Changing a nanobody against an anti-sigma factor antagonist

The target was an anti-sigma factor antagonist from Bacteroidota.

Target sequence: MDFKIDKLDGFMVVKVLKEKLDTNIAPNLKSEIVLLSGNGEKNILLDLSQCNYCDSSGLSSILVANRLCKNADGVFIISGLQPAVERLIAVSQLDTVLNIAPDVEDGIQMMRQSIGEK

Starting nanobody, numbered sequentially along the chain: QVQLVESGGALVQPGGSLRLSCAASGFTVRLAFMRWYRQAPGKEREWVATISPGKGLTAYEDSVKGRFTISRDDARNTVYLQMNSLKPEDTAVYYCAKIDRGPGGRGIVSSWGQGTQVTVSS

Co-folded model of the target and the binder:
């Protein structure tokens, strides 16, 4: 089991259950996000709290998820970044593209704020 | 050396407004998670608002939603808390905090400011 997917009020929480978001699971994450998007889910919170590693395949899956939500006029937030993954995102300057919460709890509140402001 | 210096606290009447400032040095505010906390006399320090790096997503504690706005000025490396419709219950020392990620992706306070007193009284 690579992911846990929960529906909250108005958005989906997708938790990666593996420690490495890499070539082994990144295509599966893309497929899950595409499926959710095709079912009309446009607001997604990605929980990476169990991940201590992410490579270019993992970043690609994150960016696809962000694009799908943005194109649907929805919100994509990533949360629970461990230090190594956070440094990769910060060095790559992806904070200008991605919505990042400091932890999952803030991520849920930020999602609710973003949805409610519409 | 990370430093956070709050200012703008004052005595104000109920219904009034204040803007708090948190001048930061030793890091780039645009790249950090920043929070405001407050501590009323005899109470625990409590979360008020968060702003994320980059695009600046925000979140607020329920009792301040619609009245308080967290923002930042990247050119001045400063975080603000605009407080409108102030109530006596908002009386507290307000603290600016820098948030880092710890084990398990938890947000932890890595630096606190000294605090600035806000008093709402008629």
């Amino acid at each position: 089991m690579d992911f846990k997917i929960d529906k909250l009020d108005g958005f989906m929480v997708v938790k990666v259950l593996k420690e490495k978001l890499d070539t082994n699971i990144a295509p599966n994450l893309k497929s899950e996000i595409v499926l959710l998007s095709g079912n009309g889910e446009k607001n997604i919170l990605l929980d990476l709290s169990q991940c201590n590693y992410c490579d270019s395949s993992g970043l690609s899956s994150i960016l696809v998820a962000n694009r799908l939500c943005k194109n649907a006029d929805g919100v994509f937030i990533i949360s629970g970044l461990q230090p190594a993954v956070e440094r990769l995102i910060a060095v790559s300057q992806l904070d200008t593209v991605l919505n990042i919460a400091p932890d999952v709890e803030d991520g849920i509140q930020m999602m609710r704020q973003s949805i409610g402001e519409k | 050396q990370v430093q956070l210096v709050e200012s703008g606290g004052a005595l104000v009447q109920p219904g009034g407004s204040l803007r708090l400032s948190c001048a930061a040095s030793g890091f780039t505010v645009r790249l950090a998670f920043m929070r405001w906390y407050r501590q009323a006399p005899g109470k625990e320090r409590e979360w008020v608002a968060t702003i994320s790096p980059g695009k600046g997503l925000t979140a607020y504690e329920d009792s301040v939603k619609g009245r308080f706005t967290i923002s930042r000025d990247d050119a001045r490396n400063t975080v603000y808390l605009q407080m409108n419709s102030l109530k006596p219950e908002d009386t507290a020392v307000y603290y600016c905090a820098k948030i880092d990620r710890g084990p398990g992706g938890r947000g932890i306070v890595s630096s606190w400011g000294q605090g600035t007193q806000v008093t709402v009284s008629s």

All structures and binding effects here are computed predictions that would need experiments to confirm.

The first variant carried K55N in the binder's CDR2 loop, where the lysine hydrogen-bonded to the backbone of target V97. Its predicted binding was about level with that of the starting design, which remained the template, meaning the best design so far. The asparagine found no lasting partner, suggesting that the lysine's bond was worth little in this setting.

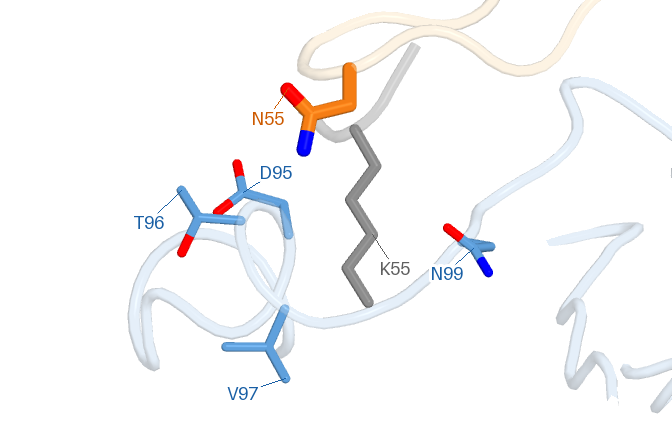
K55N beside target D95, T96, V97 and N99, with the old side chain in gray, the new one in orange and target residues in blue. Only one of the repeated predictions is pictured each time, with dashes for its possible hydrogen bonds; only those that persist from model to model count as bonds in the text.

R101F replaced a CDR3 arginine that lay against target L81, E86 and P102, formed a salt bridge with E86 and hydrogen-bonded to the backbones of L81 and A101. The change was a large improvement in predicted binding and became the template. Phenylalanine gave up the polar bonds, kept the packing and reached target I100. Elsewhere, binder G107 gained a backbone hydrogen bond with target P102, and binder K55 lost its bond to V97. This mostly nonpolar patch probably suited a hydrophobic ring better than a charge.

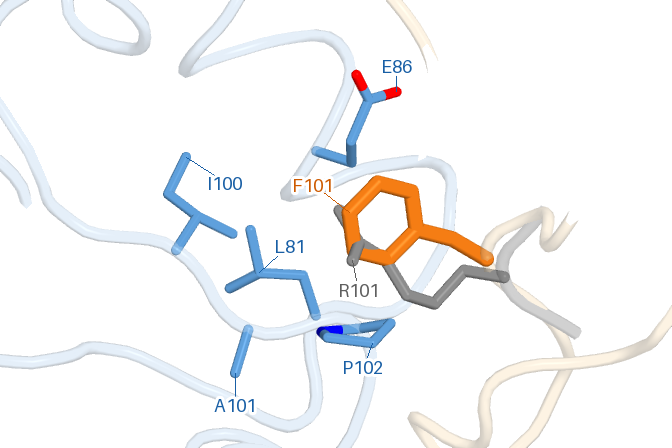
R101F with target L81, E86, I100, A101 and P102.

G104R changed a CDR3 glycine that only grazed target S49 and Q82. The target was expected to be bound about as well as before, and the template stayed. The arginine made the same glancing contacts, so its side chain probably remained largely in solvent.

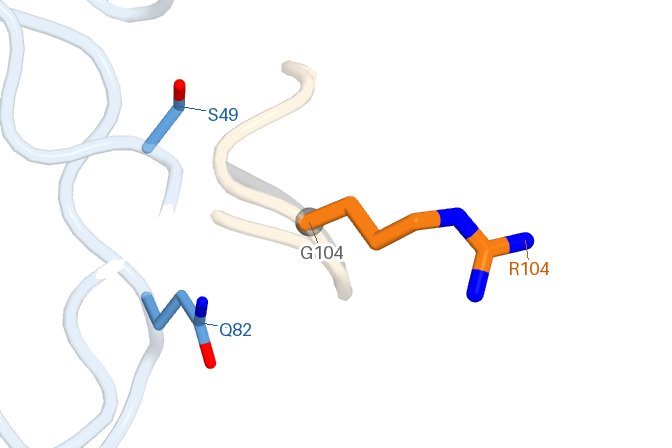
G104R with target S49 and Q82.

G54I added a side chain to a CDR2 position that had no consistent contact with the target. It was predicted to strengthen the complex and joined R101F in the template. The isoleucine rested on target D95 and T96, while neighboring binder K55 regained its bond to the V97 backbone and settled against target V97 and L98. The benefit may have come from both the added contact surface and a better seated loop.

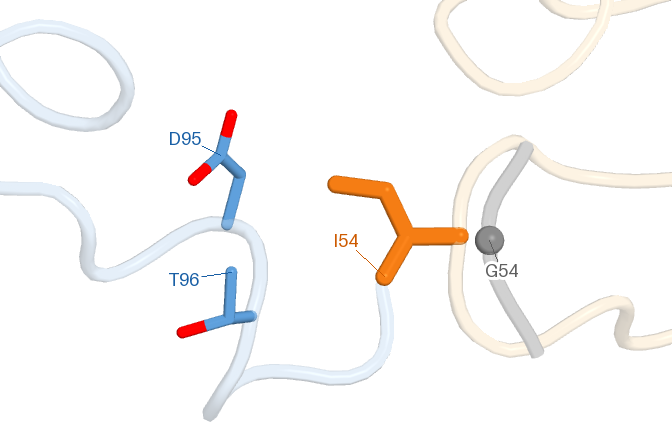
G54I with target D95 and T96.

G102V altered a CDR3 glycine that brushed target L81, Q82 and P83. With valine installed, the nanobody was modelled as a far poorer binder. The valine only skimmed Q82 and P83, and contacts shifted around it: binder P103 met target P83, but F101 left target I100 and G107 lost its hydrogen bond to target D103. The loop may have needed glycine's small size or backbone freedom here.

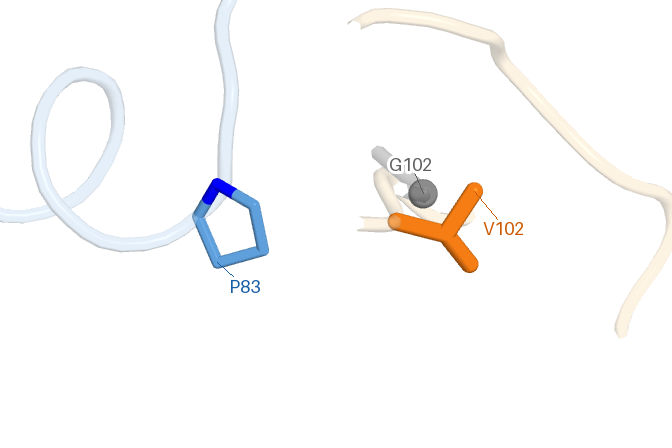
G102V with target P83.

F101L exchanged the CDR3 ring lying on target L81, E86, I100 and P102 for a smaller hydrophobic group. Predicted binding was hard to tell from the template's, and F101 stayed. Leucine kept all of those contacts except I100, and the backbone bond between binder G107 and target P102 disappeared. Neither interaction seemed essential as long as a sizable nonpolar side chain covered the patch.

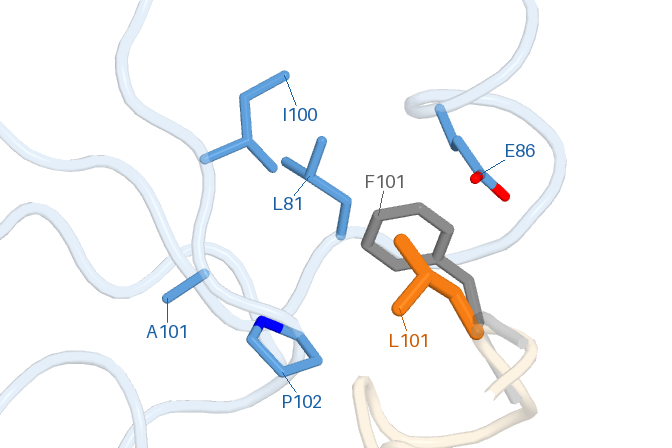
F101L with target L81, E86, I100, A101 and P102.

K55S shortened the CDR2 lysine, which by now ran along target V97, L98 and N99 as well as bonding to the V97 backbone. This was a setback for predicted binding. Serine made only a hydrogen bond to N99. The earlier K55N had been neutral, but the lysine had lacked this packing then, so it may have become more valuable once I54 was present. A difference between serine and asparagine could also have contributed.

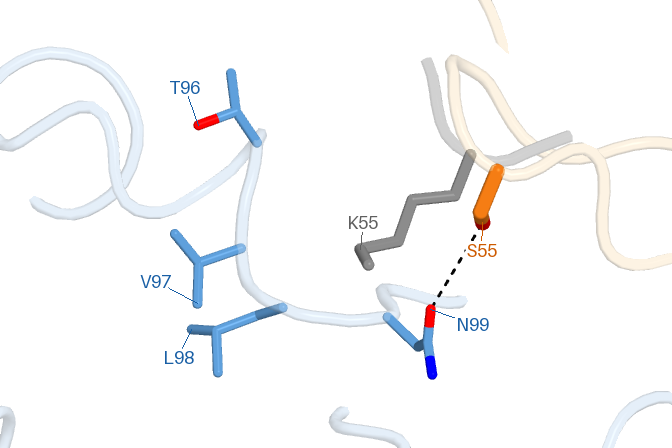
K55S with target T96, V97, L98 and N99.

F33I changed the CDR1 phenylalanine that spanned target I100, A101 and P102. Following this change, the target was expected to be held less well than by the template. Isoleucine touched only P102. Being hydrophobic was apparently not enough, and the ring's breadth probably let it cover the whole stretch.

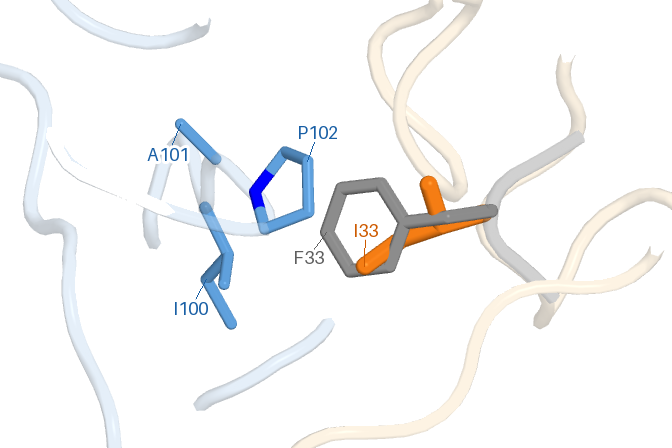
F33I with target I100, A101 and P102.

I54Y put an aromatic ring in place of the CDR2 isoleucine resting on target D95 and T96. It was predicted to leave the strength of the complex about unchanged, so I54 stayed. Tyrosine lay on the same two residues, while binder K55 traded its packing for a hydrogen bond to target N99. Position 54 seemed to reward bulk without demanding one shape, and the lysine's packing evidently could shift at little cost.

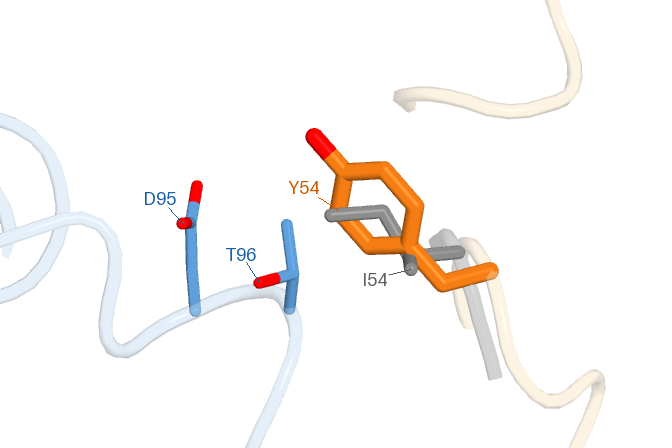
I54Y with target D95 and T96.

G107S changed a CDR3 glycine whose backbone hydrogen-bonded to target P102 and D103. With serine in place, the nanobody was computed to be a roughly equivalent binder, and the change was not kept. Serine lost the bond to P102 but still bonded to D103 and pressed against both residues, which was plausibly an even trade.

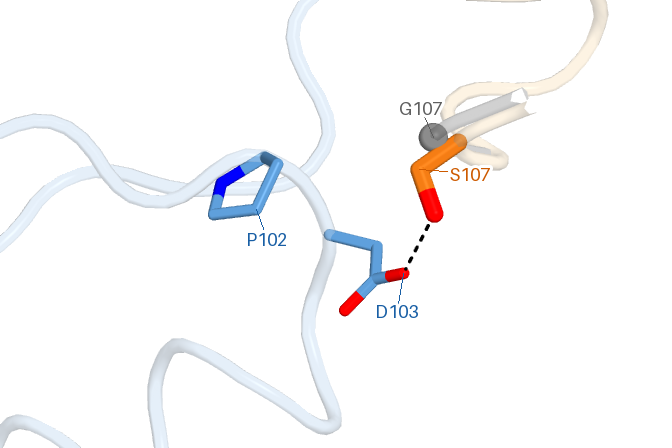
G107S with target P102 and D103.

I108V trimmed a CDR3 isoleucine that had no stable partner on the target. The variant came out level with the template in predicted binding and was set aside. Valine did not engage the target either, so the missing carbon probably made no difference to the interface.

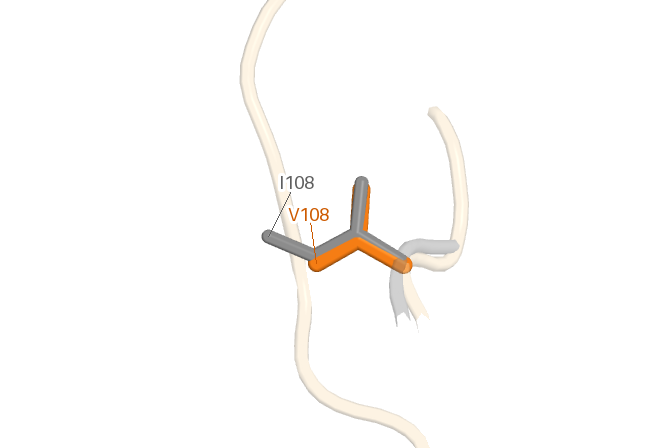
I108V, with no target residue near enough to be drawn.

G102I returned to the CDR3 glycine lightly touching target L81, Q82 and P83. The change was a large setback for predicted binding. Isoleucine made only faint contact with Q82 and P83, binder F101 again left target I100, and K55 came away from target V97 and L98. Similar losses had been harmless in F101L, so the contacts alone did not explain the drop. Valine and isoleucine both branch next to the backbone, and both may have strained a loop shape that glycine allowed.

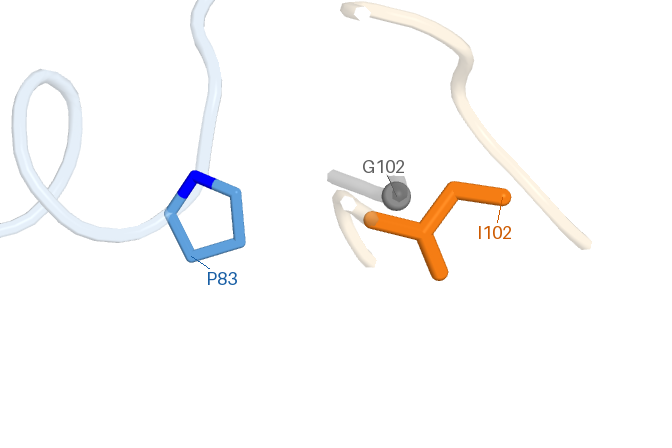
G102I with target P83.

L57Y enlarged the CDR2 leucine nestled against target I77, N99 and M110. Afterward, the target was predicted to be bound far less well than by the template. Tyrosine stayed on N99 and M110 and added a hydrogen bond to N99, but lost I77. The longer, flatter side chain probably fitted this largely hydrophobic spot too poorly for a new bond to compensate.

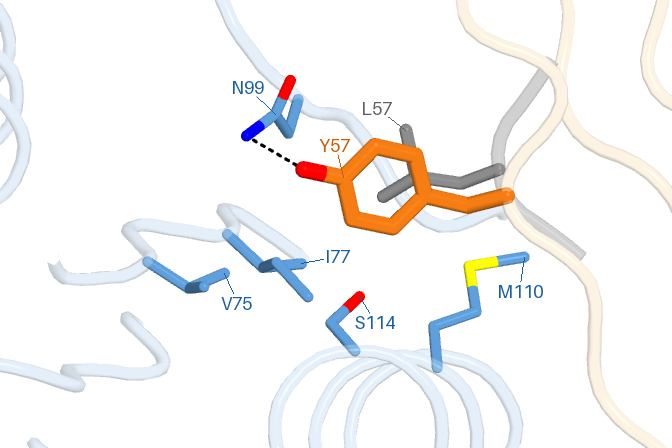
L57Y with target V75, I77, N99, M110 and S114.

F101E placed a negative charge where the CDR3 ring covered target L81, E86, I100 and P102. It was expected to weaken the complex. Glutamate still met L81, E86 and P102, just as leucine had, which pointed to chemistry as the cause. A carboxylate is costly to remove from water, and target E86 may also have repelled it.

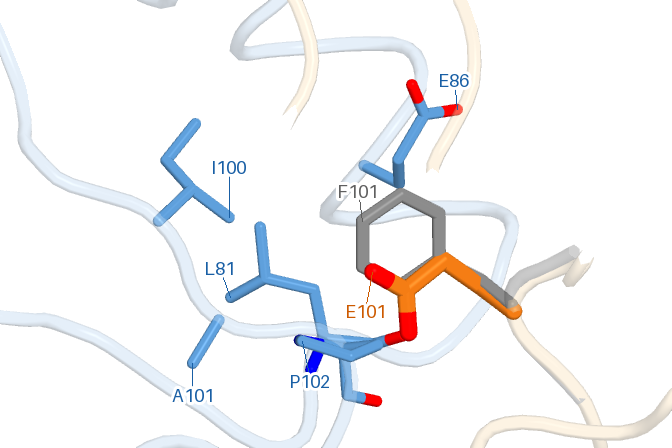
F101E with target L81, E86, I100, A101 and P102.

F101G removed the side chain from that same patch altogether. With glycine there, the nanobody was modelled as a poorer binder than the template. All the packing at this position vanished, replaced by a backbone hydrogen bond to target E86 that probably could not make up for the uncovered nonpolar surface.

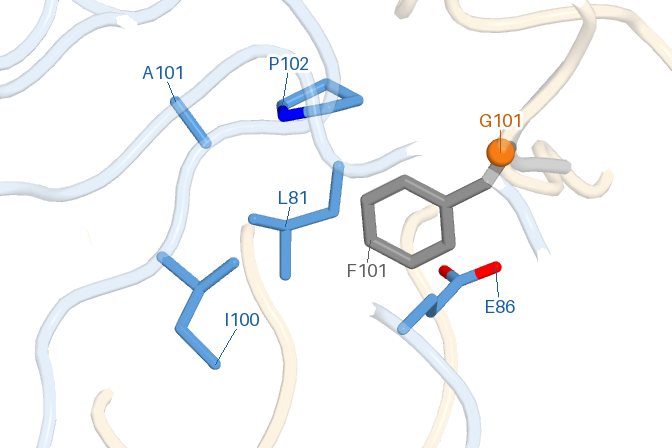
F101G with target L81, E86, I100, A101 and P102.

F101R swapped the ring on target L81, E86, I100 and P102 for the original arginine, now with binder I54 present. Predicted binding was looser than the template's. Arginine restored the salt bridge with E86 and kept L81 and P102 but missed I100, and binder G107 lost its backbone bond to P102. Even a complementary charge seemed to suit this patch less than a hydrophobic group did.

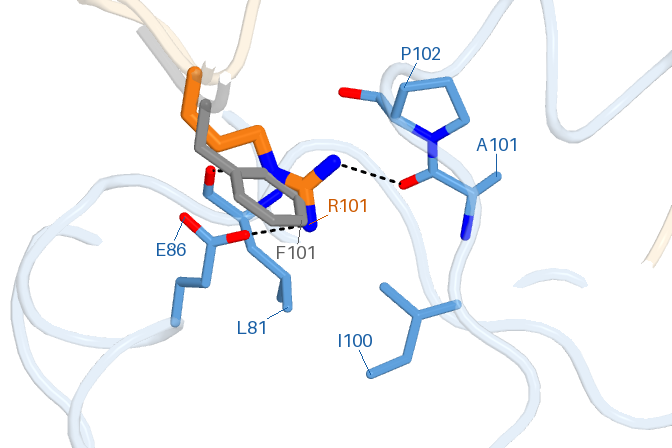
F101R with target L81, E86, I100, A101 and P102.

The best design overall was G54I/R101F. It was predicted to bind far better than the starting nanobody, and its interface was modelled with confidence.

Final sequence: QVQLVESGGALVQPGGSLRLSCAASGFTVRLAFMRWYRQAPGKEREWVATISPIKGLTAYEDSVKGRFTISRDDARNTVYLQMNSLKPEDTAVYYCAKIDFGPGGRGIVSSWGQGTQVTVSS

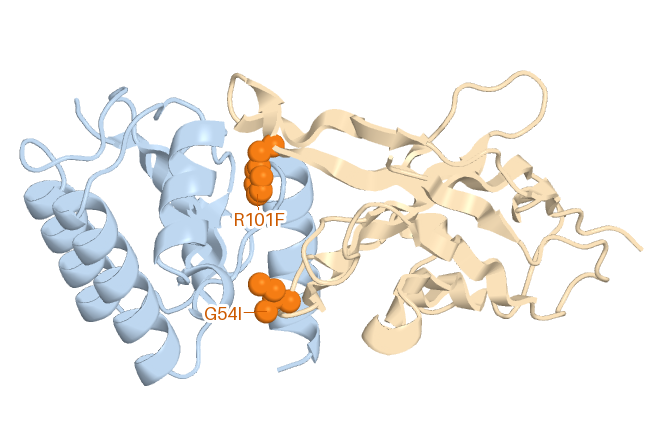
The whole final complex, with the target in pale blue, the binder in pale orange and the G54I/R101F side chains as orange spheres.

The predictions favored a binder that covered the target's loop from L98 to P102, and the surface beside it, with well fitted nonpolar groups. On the binder, that meant phenylalanine or leucine at 101, phenylalanine over isoleucine at 33, and leucine at 57 against target I77 and M110. They also favored a bulky residue such as isoleucine or tyrosine at 54 to reach target D95 and T96, with lysine beside it at 55. Around these positions, binder R35 formed salt bridges with target D103 and D106, T50 met D106 and M110, and W47, A59 and Y60 lay along the target helix from Q109 to Q113, though none of these was varied.

The changes tried at binder positions 104, 107 and 108 made little predicted difference. The predictions argued against a charge of either sign or a glycine at 101, and against serine at 55 alongside I54. They argued most strongly against tyrosine at 57 and against replacing G102 with valine or isoleucine, even though that glycine hardly met the target.